# Designing a minibinder against a cupin

The target is a cupin from Alphaproteobacteria. The site lies mainly on its β-strands, with loops and a short helical stretch at the edges.

Target sequence: MNIGTSILFENEKIRIWDFKLAQGQSTELHRHLHDYLFVYVTPDNELSITVPNGRDYVQRSPDGYVGYFELPETEDPQMTHMATNIGKGVHRQILVEFLETKKAYAD

The starting binder has 70 residues, comprising an N-terminal loop, two helices and an acidic tail.

Starting sequence: MVRVLSLDGAEEEIEILARILDRVKDPEVKKALRRIIAILLRMIKRKRNKDDDDDDDDDDDDDEDEDEDD

The two are predicted to dock like this:
Amino acid sequence: MNIGTSILFENEKIRIWDFKLAQGQSTELHRHLHDYLFVYVTPDNELSITVPNGRDYVQRSPDGYVGYFELPETEDPQMTHMATNIGKGVHRQILVEFLETKKAYAD
Amino acid sequence: MVRVLSLDGAEEEIEILARILDRVKDPEVKKALRRIIAILLRMIKRKRNKDDDDDDDDDDDDDEDEDEDD
């Protein structure tokens, strides 16, 4: 499942993504199946989050913004989404997945 | 809205992140990893306080305004 641009590290416990979006670039639609945490490393971030079975929103955040998600045991449609960089510059974040938290509905 | 929940047993993941921090060369990635580790440690402390003691936020925060006001 492609959450980020490239994998910086992976073992049995964590997977670390380097996540880069050029201006106007979108991710693929992806489904989060693990708890995860990220930190933005670029300033003035604006991401348009498209959630086909949920509620679309725009995330505007400064450099250093942190998000942390523990996924519920019942699948949340909001956790299947794509992001588009609608800001003025490159968006970059480092995202960590906690692989031992894989949810049962992922099977 | 980000829902911050408990992160049980993350001490091993924090050790792995610290090892990666030591060998990563990209300064932006190093900075991000330091922040991630600090946040995970803070979340573990915050979860334990909520689970162990009470629901009162004041006394457990030491009244020193660490997180309350800037």

None of these binders has been made or assayed; all structures and binding effects are predictions. Each design applies a set of replacements to the incumbent, the best design so far.

## Design 1

With R3K/L7M/E13D in place, the binder appears to underperform the incumbent in predicted binding. No reliable pose emerges. In the starting binder, Glu13 of helix 1 lies against target Lys13, Ile14 and Phe98, which a shorter aspartate may struggle to reach. Loop residues 3 and 7 have little contact to lose.

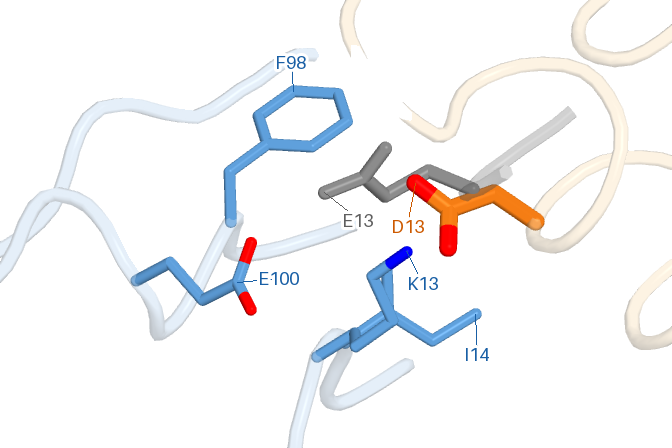
E13D beside target Lys13, Ile14, Phe98 and Glu100, with the old side chain gray, the new one orange and target residues blue. Only one of the repeated predictions is pictured each time, with dashes for its possible hydrogen bonds; some don't hold up in repeat predictions, and the text doesn't count them.

## Design 2

Introduced into the binder, L7K/L17M/D26Q gives a predicted affinity that is severely compromised. Originally, binder Leu17 in helix 1 rests on target Ile14 and Ile16, and Asp26, between the helices, forms a salt bridge with target Arg92. Methionine is more flexible and glutamine is uncharged, so either could matter, but the new pose is too uncertain to tell.

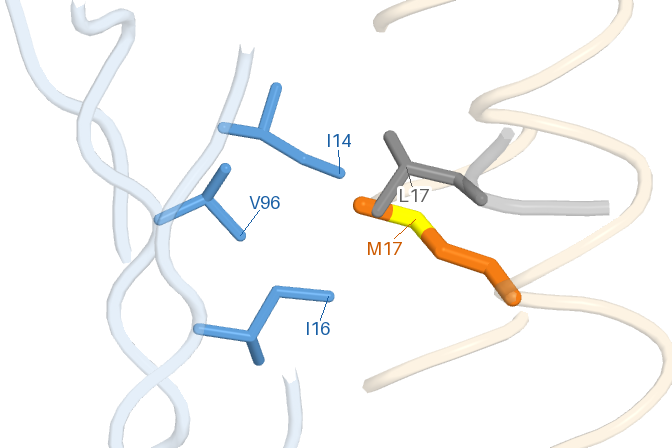
L17M with target Ile14, Ile16 and Val96.

## Design 3

L5G/A32G/R35Q likely disfavors complex formation, and the model cannot place the binder with confidence. In helix 2 of the incumbent, Ala32 touches target Ile94, while Arg35 lies on target Val39 and hydrogen-bonds to the Gly64 backbone. Glycine may loosen the helix, and glutamine lacks arginine's reach.

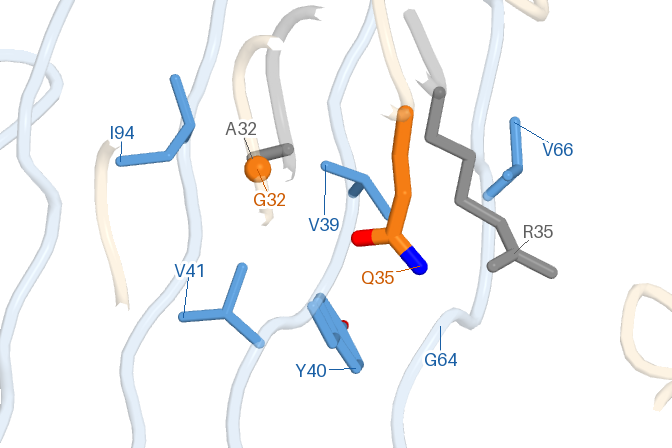
R35Q and A32G with target Val39, Gly64 and Ile94.

## Design 4

With V4K/L5K/E28T in place, the binder is predicted to outbind the incumbent by a wide margin. In the N-terminal loop, Leu5 only grazes target Tyr68 and Glu70, whereas Lys5 lies against Glu70. Lys4 trades valine's faint contact with Tyr68 for one with target Thr101. In helix 2, Thr28 settles on target Val41, which glutamate only brushed.

The unchanged binder Ser6 gains a hydrogen bond to target Tyr68 and contact with Asp35 and Phe98. Lysines plausibly suit this acidic edge and help seat the loop, although no replacement can be credited alone. This design becomes the incumbent.

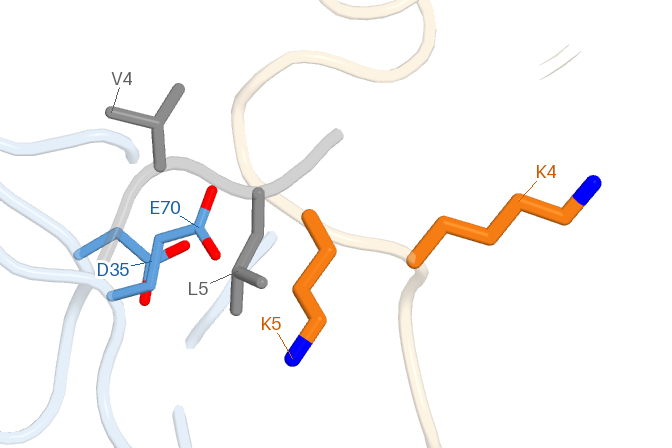
L5K and V4K near target Asp35 and Glu70, with the old binder superimposed on the new pose.

## Design 5

Introduced into the binder, I20E/D26S/A32L gives a sharply reduced predicted affinity, along with a different pose. In helix 1, position 20 leaves target Phe9 for Ile14 and a hydrogen bond to Asn11. Binder Ser26 loses the salt bridge to target Arg92, while Leu32 keeps contact with Ile94. The new hydrogen bond probably cannot repay the lost nonpolar contact and ion pair.

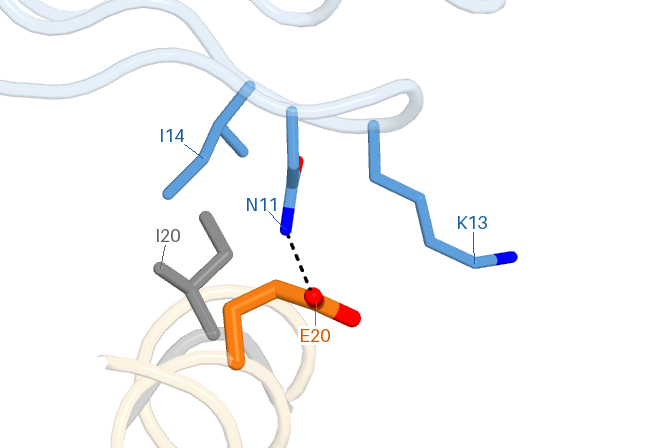
I20E with target Asn11, Lys13 and Ile14, the old binder overlaid on the new pose.

## Design 6

I20V/D26E/K31R likely favors complex formation. Binder Val20 retains target Phe9 and adds Ile16. Glu26, like aspartate, pairs with target Arg92 despite the nearby Asp18, and position 31 in helix 2 makes no lasting contact before or after. Binder Val29 now reaches target Ile94, and Leu33 reaches target Ile16, suggesting that the smaller valine lets the helices sit closer. All three replacements carry forward in the new incumbent.

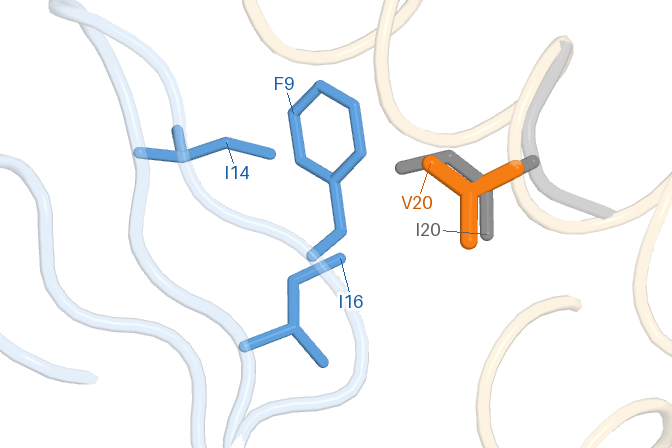
I20V with target Phe9, Ile14 and Ile16.

## Design 7

With E12D/E13Y/I16K in place, the binder appears to fall far below the incumbent in predicted binding. In helix 1, Asp12 preserves the salt bridge to target Lys13, and Tyr13 keeps its neighbors while hydrogen-bonding to target Glu100. Binder Ile16 had rested on target Phe9, Lys13 and Ile14; lysine merely skims Asn11 and Ile14. That loss seems the likeliest cause, despite a new salt bridge from binder Arg31 to target Asp63.

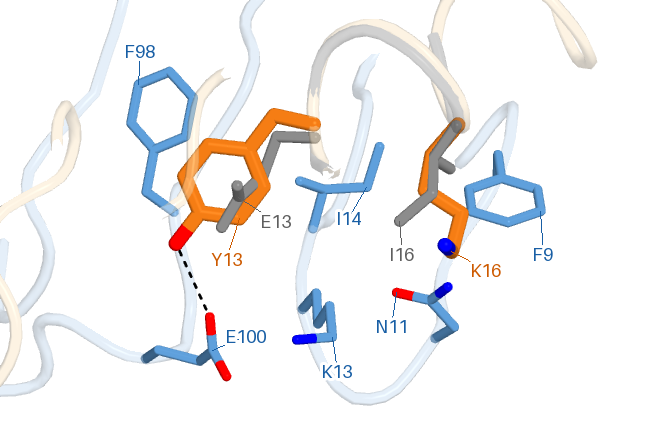
E13Y and I16K with target Phe9, Lys13, Ile14 and Glu100.

## Design 8

Introduced into the binder, R3N/K5I/I36L gives a lower predicted affinity. In helix 2, Leu36 keeps target Leu37, Val39 and Ile94 but exchanges Val96 for Phe38. Binder Ile5 loses lysine's light contacts, and Ser6 separates from target Asp35. Either the altered branching at position 36 or the loosened loop could be responsible.

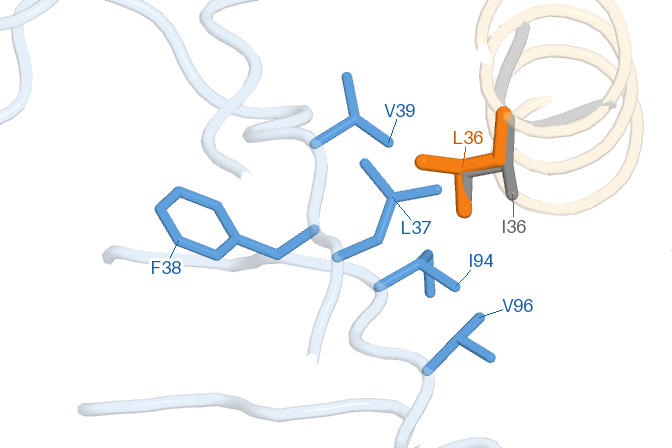
I36L with target Leu37, Phe38, Val39, Ile94 and Val96.

## Design 9

R23V/A32V/D70Y likely disfavors complex formation strongly. Binder Val32 adds target Val39 and Val41 to alanine's contact with Ile94, yet binder Glu13 loses target Phe98, and Ile39 loses Leu37. Extra bulk at position 32 may prop the binder away from the sheet. Val23 in helix 1 also gives up a slight contact with target Phe9, while the tail residue remains uninvolved.

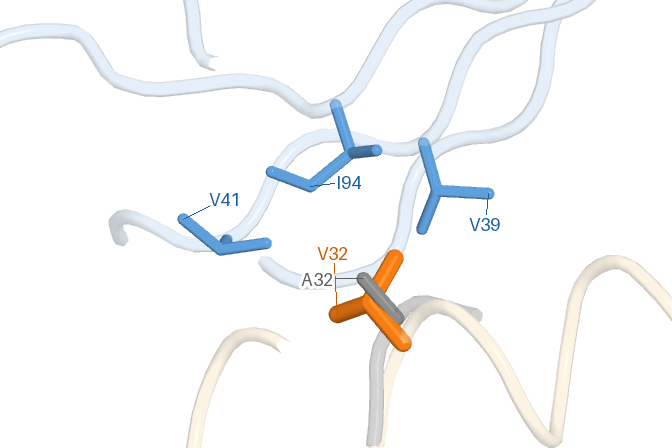
A32V with target Val39, Val41 and Ile94.

## Design 10

With V2I/R3Y/V20L in place, the binder is expected to underperform the incumbent. Neither new loop residue holds the target. Binder Leu20 keeps target Phe9 but loses Ile16, as do binder Leu17 and Leu33, and Val29 leaves target Ile94. This reverses the contacts gained in design 6, supporting the inference that position 20 suits a compact nonpolar side chain.

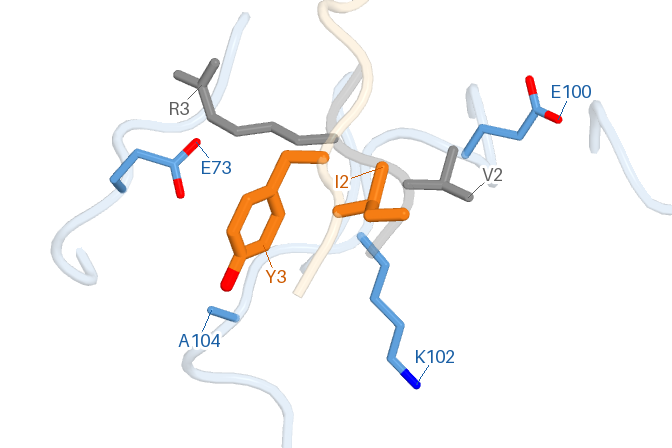
R3Y and V2I near target Glu73, Glu100, Lys102 and Ala104.

## Design 11

Introduced into the binder, E13D/I16E/I39Y gives a computed affinity that is compromised. Binder Asp13 retains only target Phe98, and Glu16 exchanges Phe9 for a hydrogen bond to Asn11. In helix 2, Tyr39 adds target Tyr68 to Leu37 and Val66, but the pose shifts and binder Ser6 releases target Asp35. Thinner nonpolar contact along helix 1 may outweigh the additions.

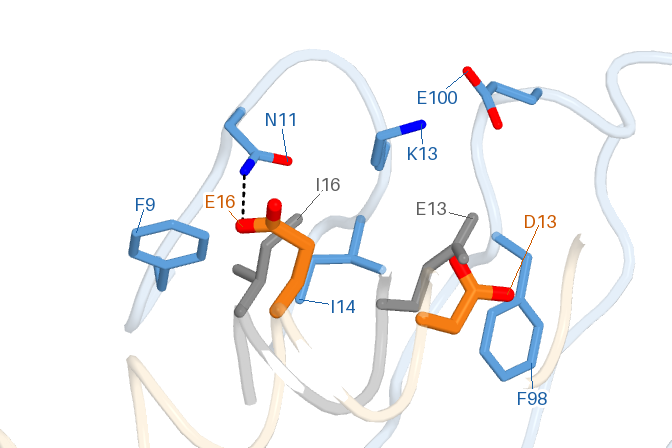
I16E and E13D with target Phe9, Asn11, Lys13, Ile14 and Phe98.

## Design 12

R3N/L7F/I36L likely disfavors complex formation. Binder Leu36 again swaps target Val96 for Phe38, and Phe7 loses leucine's glancing contacts with Tyr68 and Glu70. The pose shifts, and binder Ser6 leaves target Asp35 even with Lys5 retained. The parallel with design 8 suggests that isoleucine fits position 36 better, though both designs also carry R3N.

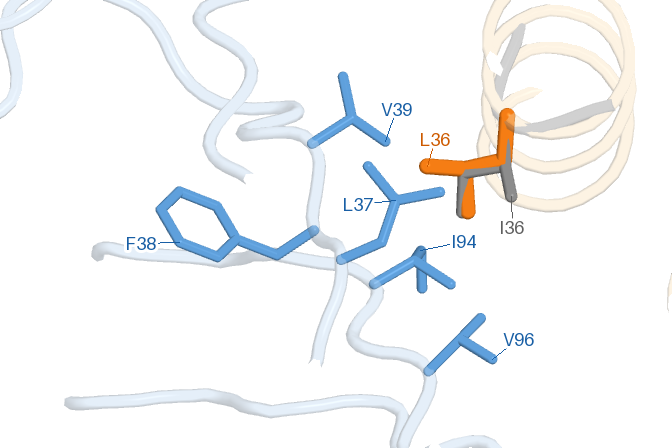
I36L among target Leu37, Phe38, Val39, Ile94 and Val96.

## Design 13

With K4P/E12F/D70E in place, the binder is modelled as binding far more weakly than the incumbent. In the incumbent, Lys4 pairs with target Glu100, and Glu12 with target Lys13. Proline only grazes Tyr68 and Glu70, and phenylalanine touches Lys13 without balancing its charge. Losing these salt bridges plausibly explains the decline, since the tail replacement makes no contact.

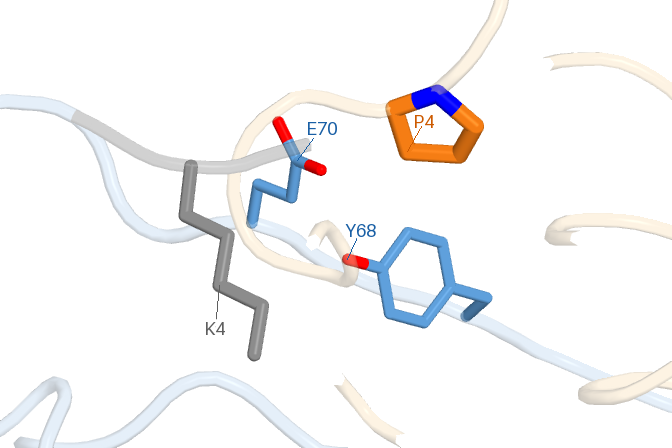
K4P near target Tyr68 and Glu70, with the old binder superimposed on the new pose.

## Design 14

Introduced into the binder, E12K/I39K/E68D gives a greatly diminished predicted affinity. Binder Lys12 faces target Lys13 with a like charge where there had been a salt bridge. Lys39 keeps target Val66 but loses Leu37, and binder Ser6 parts from Asp35. Repulsion and poorer nonpolar contact probably both contribute; tail position 68 stays out of the interface.

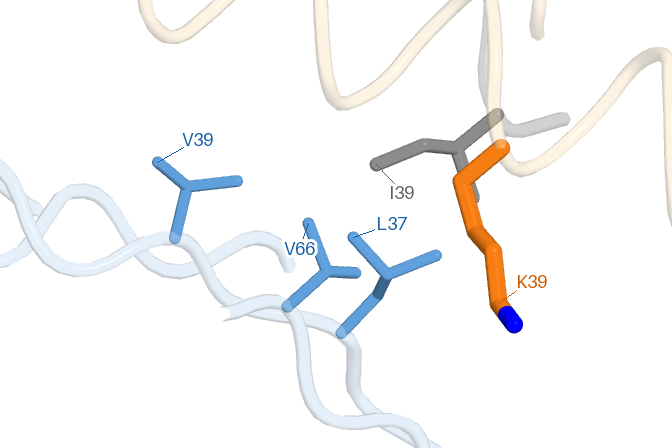
I39K with target Leu37, Val39 and Val66.

## Design 15

E13D/L17F/I36N likely weighs heavily against complex formation, and no dependable pose results. The incumbent's Ile36 covers target Leu37, Val39, Ile94 and Val96, a surface offering polar asparagine little to bond with. Binder Phe17 may also crowd target Ile14 and Ile16, while Asp13 shortens another contacting side chain.

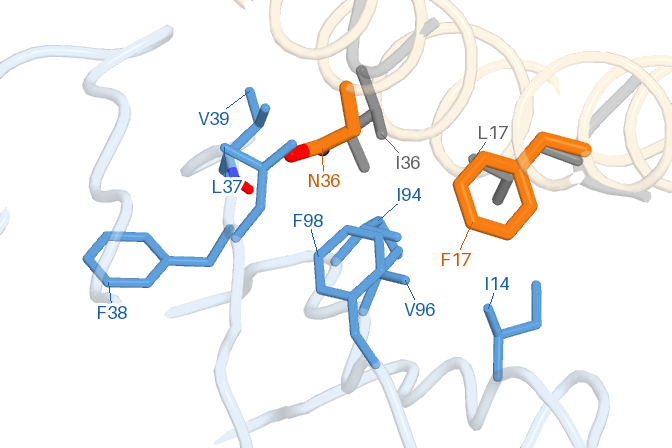
I36N and L17F overlaid on the earlier pose, with target Ile14, Leu37, Val39, Ile94 and Val96.

## Design 16

With K5F/I16V/L17H in place, the binder appears to trail the incumbent badly in predicted binding. Binder Val16 keeps target Phe9 and Ile14 but no longer reaches Lys13, and His17 trades target Ile16 for Val96. Phe5 finds no stable partner, and binder Ser6 loses target Asp35. A polar ring at position 17 may be poorly suited to its aliphatic surroundings.

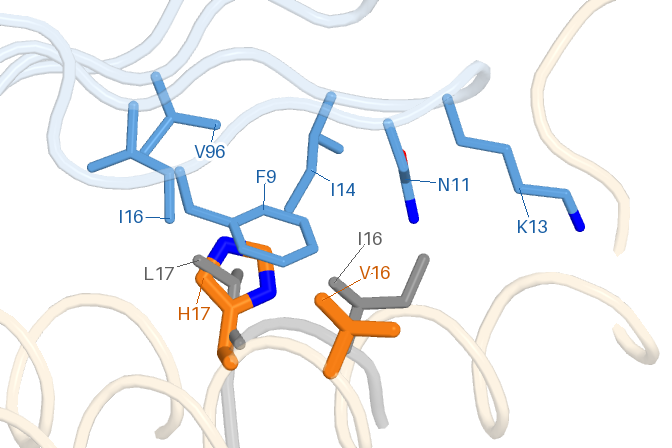
I16V and L17H with target Phe9, Lys13, Ile14, Ile16 and Val96.

## Design 17

Introduced into the binder, S6L/E26D/M43V gives a reduced predicted affinity. Binder Leu6 touches target Tyr68 and Phe98 but lacks serine's hydrogen bonds to Asp35 and Tyr68. In helix 2, the shorter Val43 loses methionine's contact with Tyr68. Since binder Asp26 keeps the salt bridge to target Arg92, the other replacements are the likelier causes.

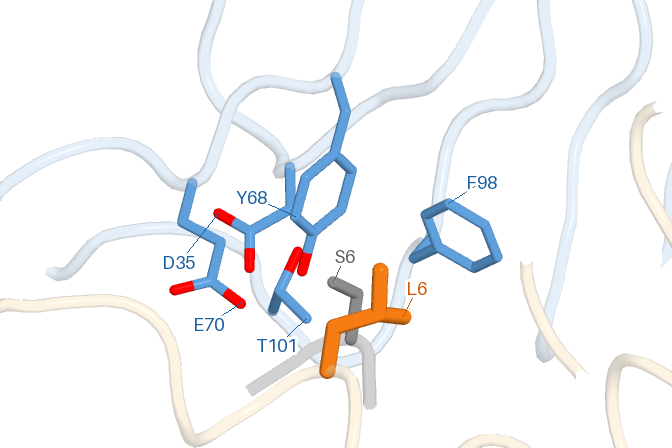
S6L with target Asp35, Tyr68 and Phe98.

## Design 18

R3Y/L7F/D70E likely disfavors complex formation. Binder Tyr3 brushes target Glu100, Phe7 lies more firmly on Tyr68 than leucine did, and the tail remains free. Binder Ser6, however, loses its hold on target Asp35, suggesting that the aromatic rings disturb the loop's seating.

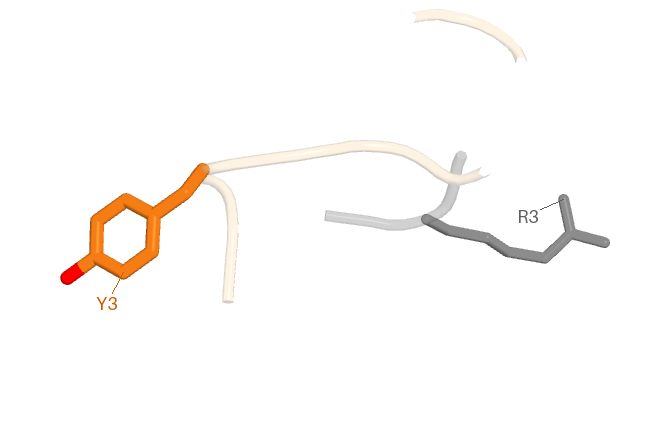
R3Y, with the old binder overlaid on the new pose and no target residue close enough to draw.

## Design 19

With R3N/E13R/L17R in place, the binder is predicted to underperform the incumbent severely, and its pose is unresolved. Binder Arg13 could complement target Glu100 but would also approach Lys13. Arg17 puts a charge where leucine met target Ile14 and Ile16, which is probably costly.

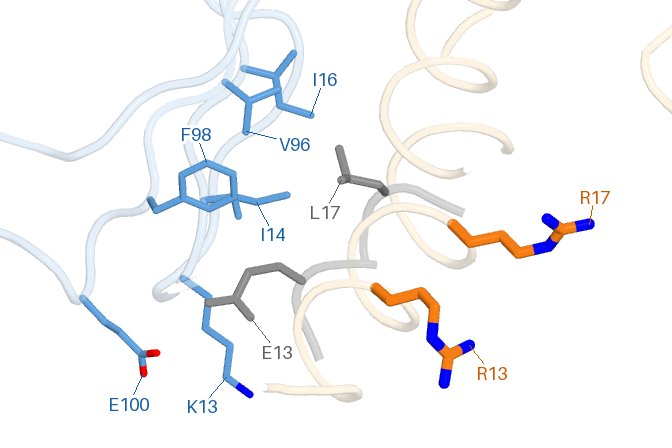
E13R and L17R with target Lys13, Ile14, Ile16 and Glu100.

## The final design

Design 6 is the best overall. It carries V4K/L5K/I20V/D26E/E28T/K31R, has a confidently modelled interface, and is predicted to bind far better than the starting binder.

Final sequence: MVRKKSLDGAEEEIEILARVLDRVKEPTVKRALRRIIAILLRMIKRKRNKDDDDDDDDDDDDDEDEDEDD

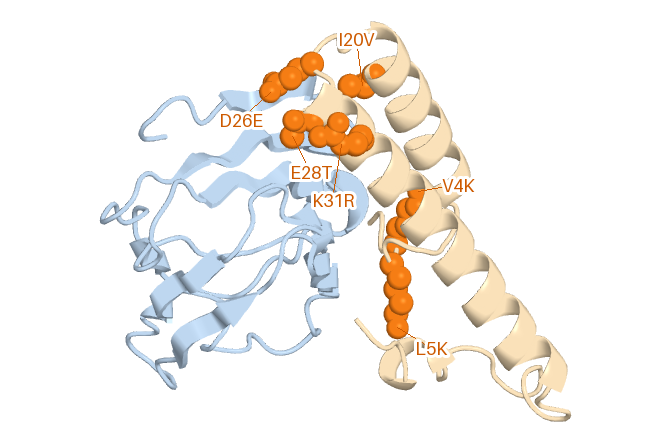
The final complex, with the target pale blue, the binder pale orange and side chains that differ from the start as orange spheres.

## What the target wants

The predictions favor a closely fitted aliphatic core, though grouped replacements make each preference an inference. In helix 1, binder Ile16, Leu17 and a compact Val20 cover target Phe9, Ile14 and Ile16. In helix 2, Val29, Leu33, a small Ala32, Ile36, Ile39 and Leu40 continue across the sheet, with Thr28 on target Val41 and Met43 on Tyr68.

Around this core, the predictions favor complementary polar groups: binder Lys4 for target Glu100, an acid at position 12 for Lys13, and another at position 26 for Arg92. Binder Glu13 reaches target Ile14 and Phe98, Arg35 bonds to the Gly64 backbone, and Ser6 bonds to Asp35 and Tyr68.

The changes to avoid are charged or polar residues in the core, extra bulk at positions 20 and 32, loss of the salt bridges, and loop replacements that unseat Ser6. New contacts offer little predicted benefit when established ones are lost to make them.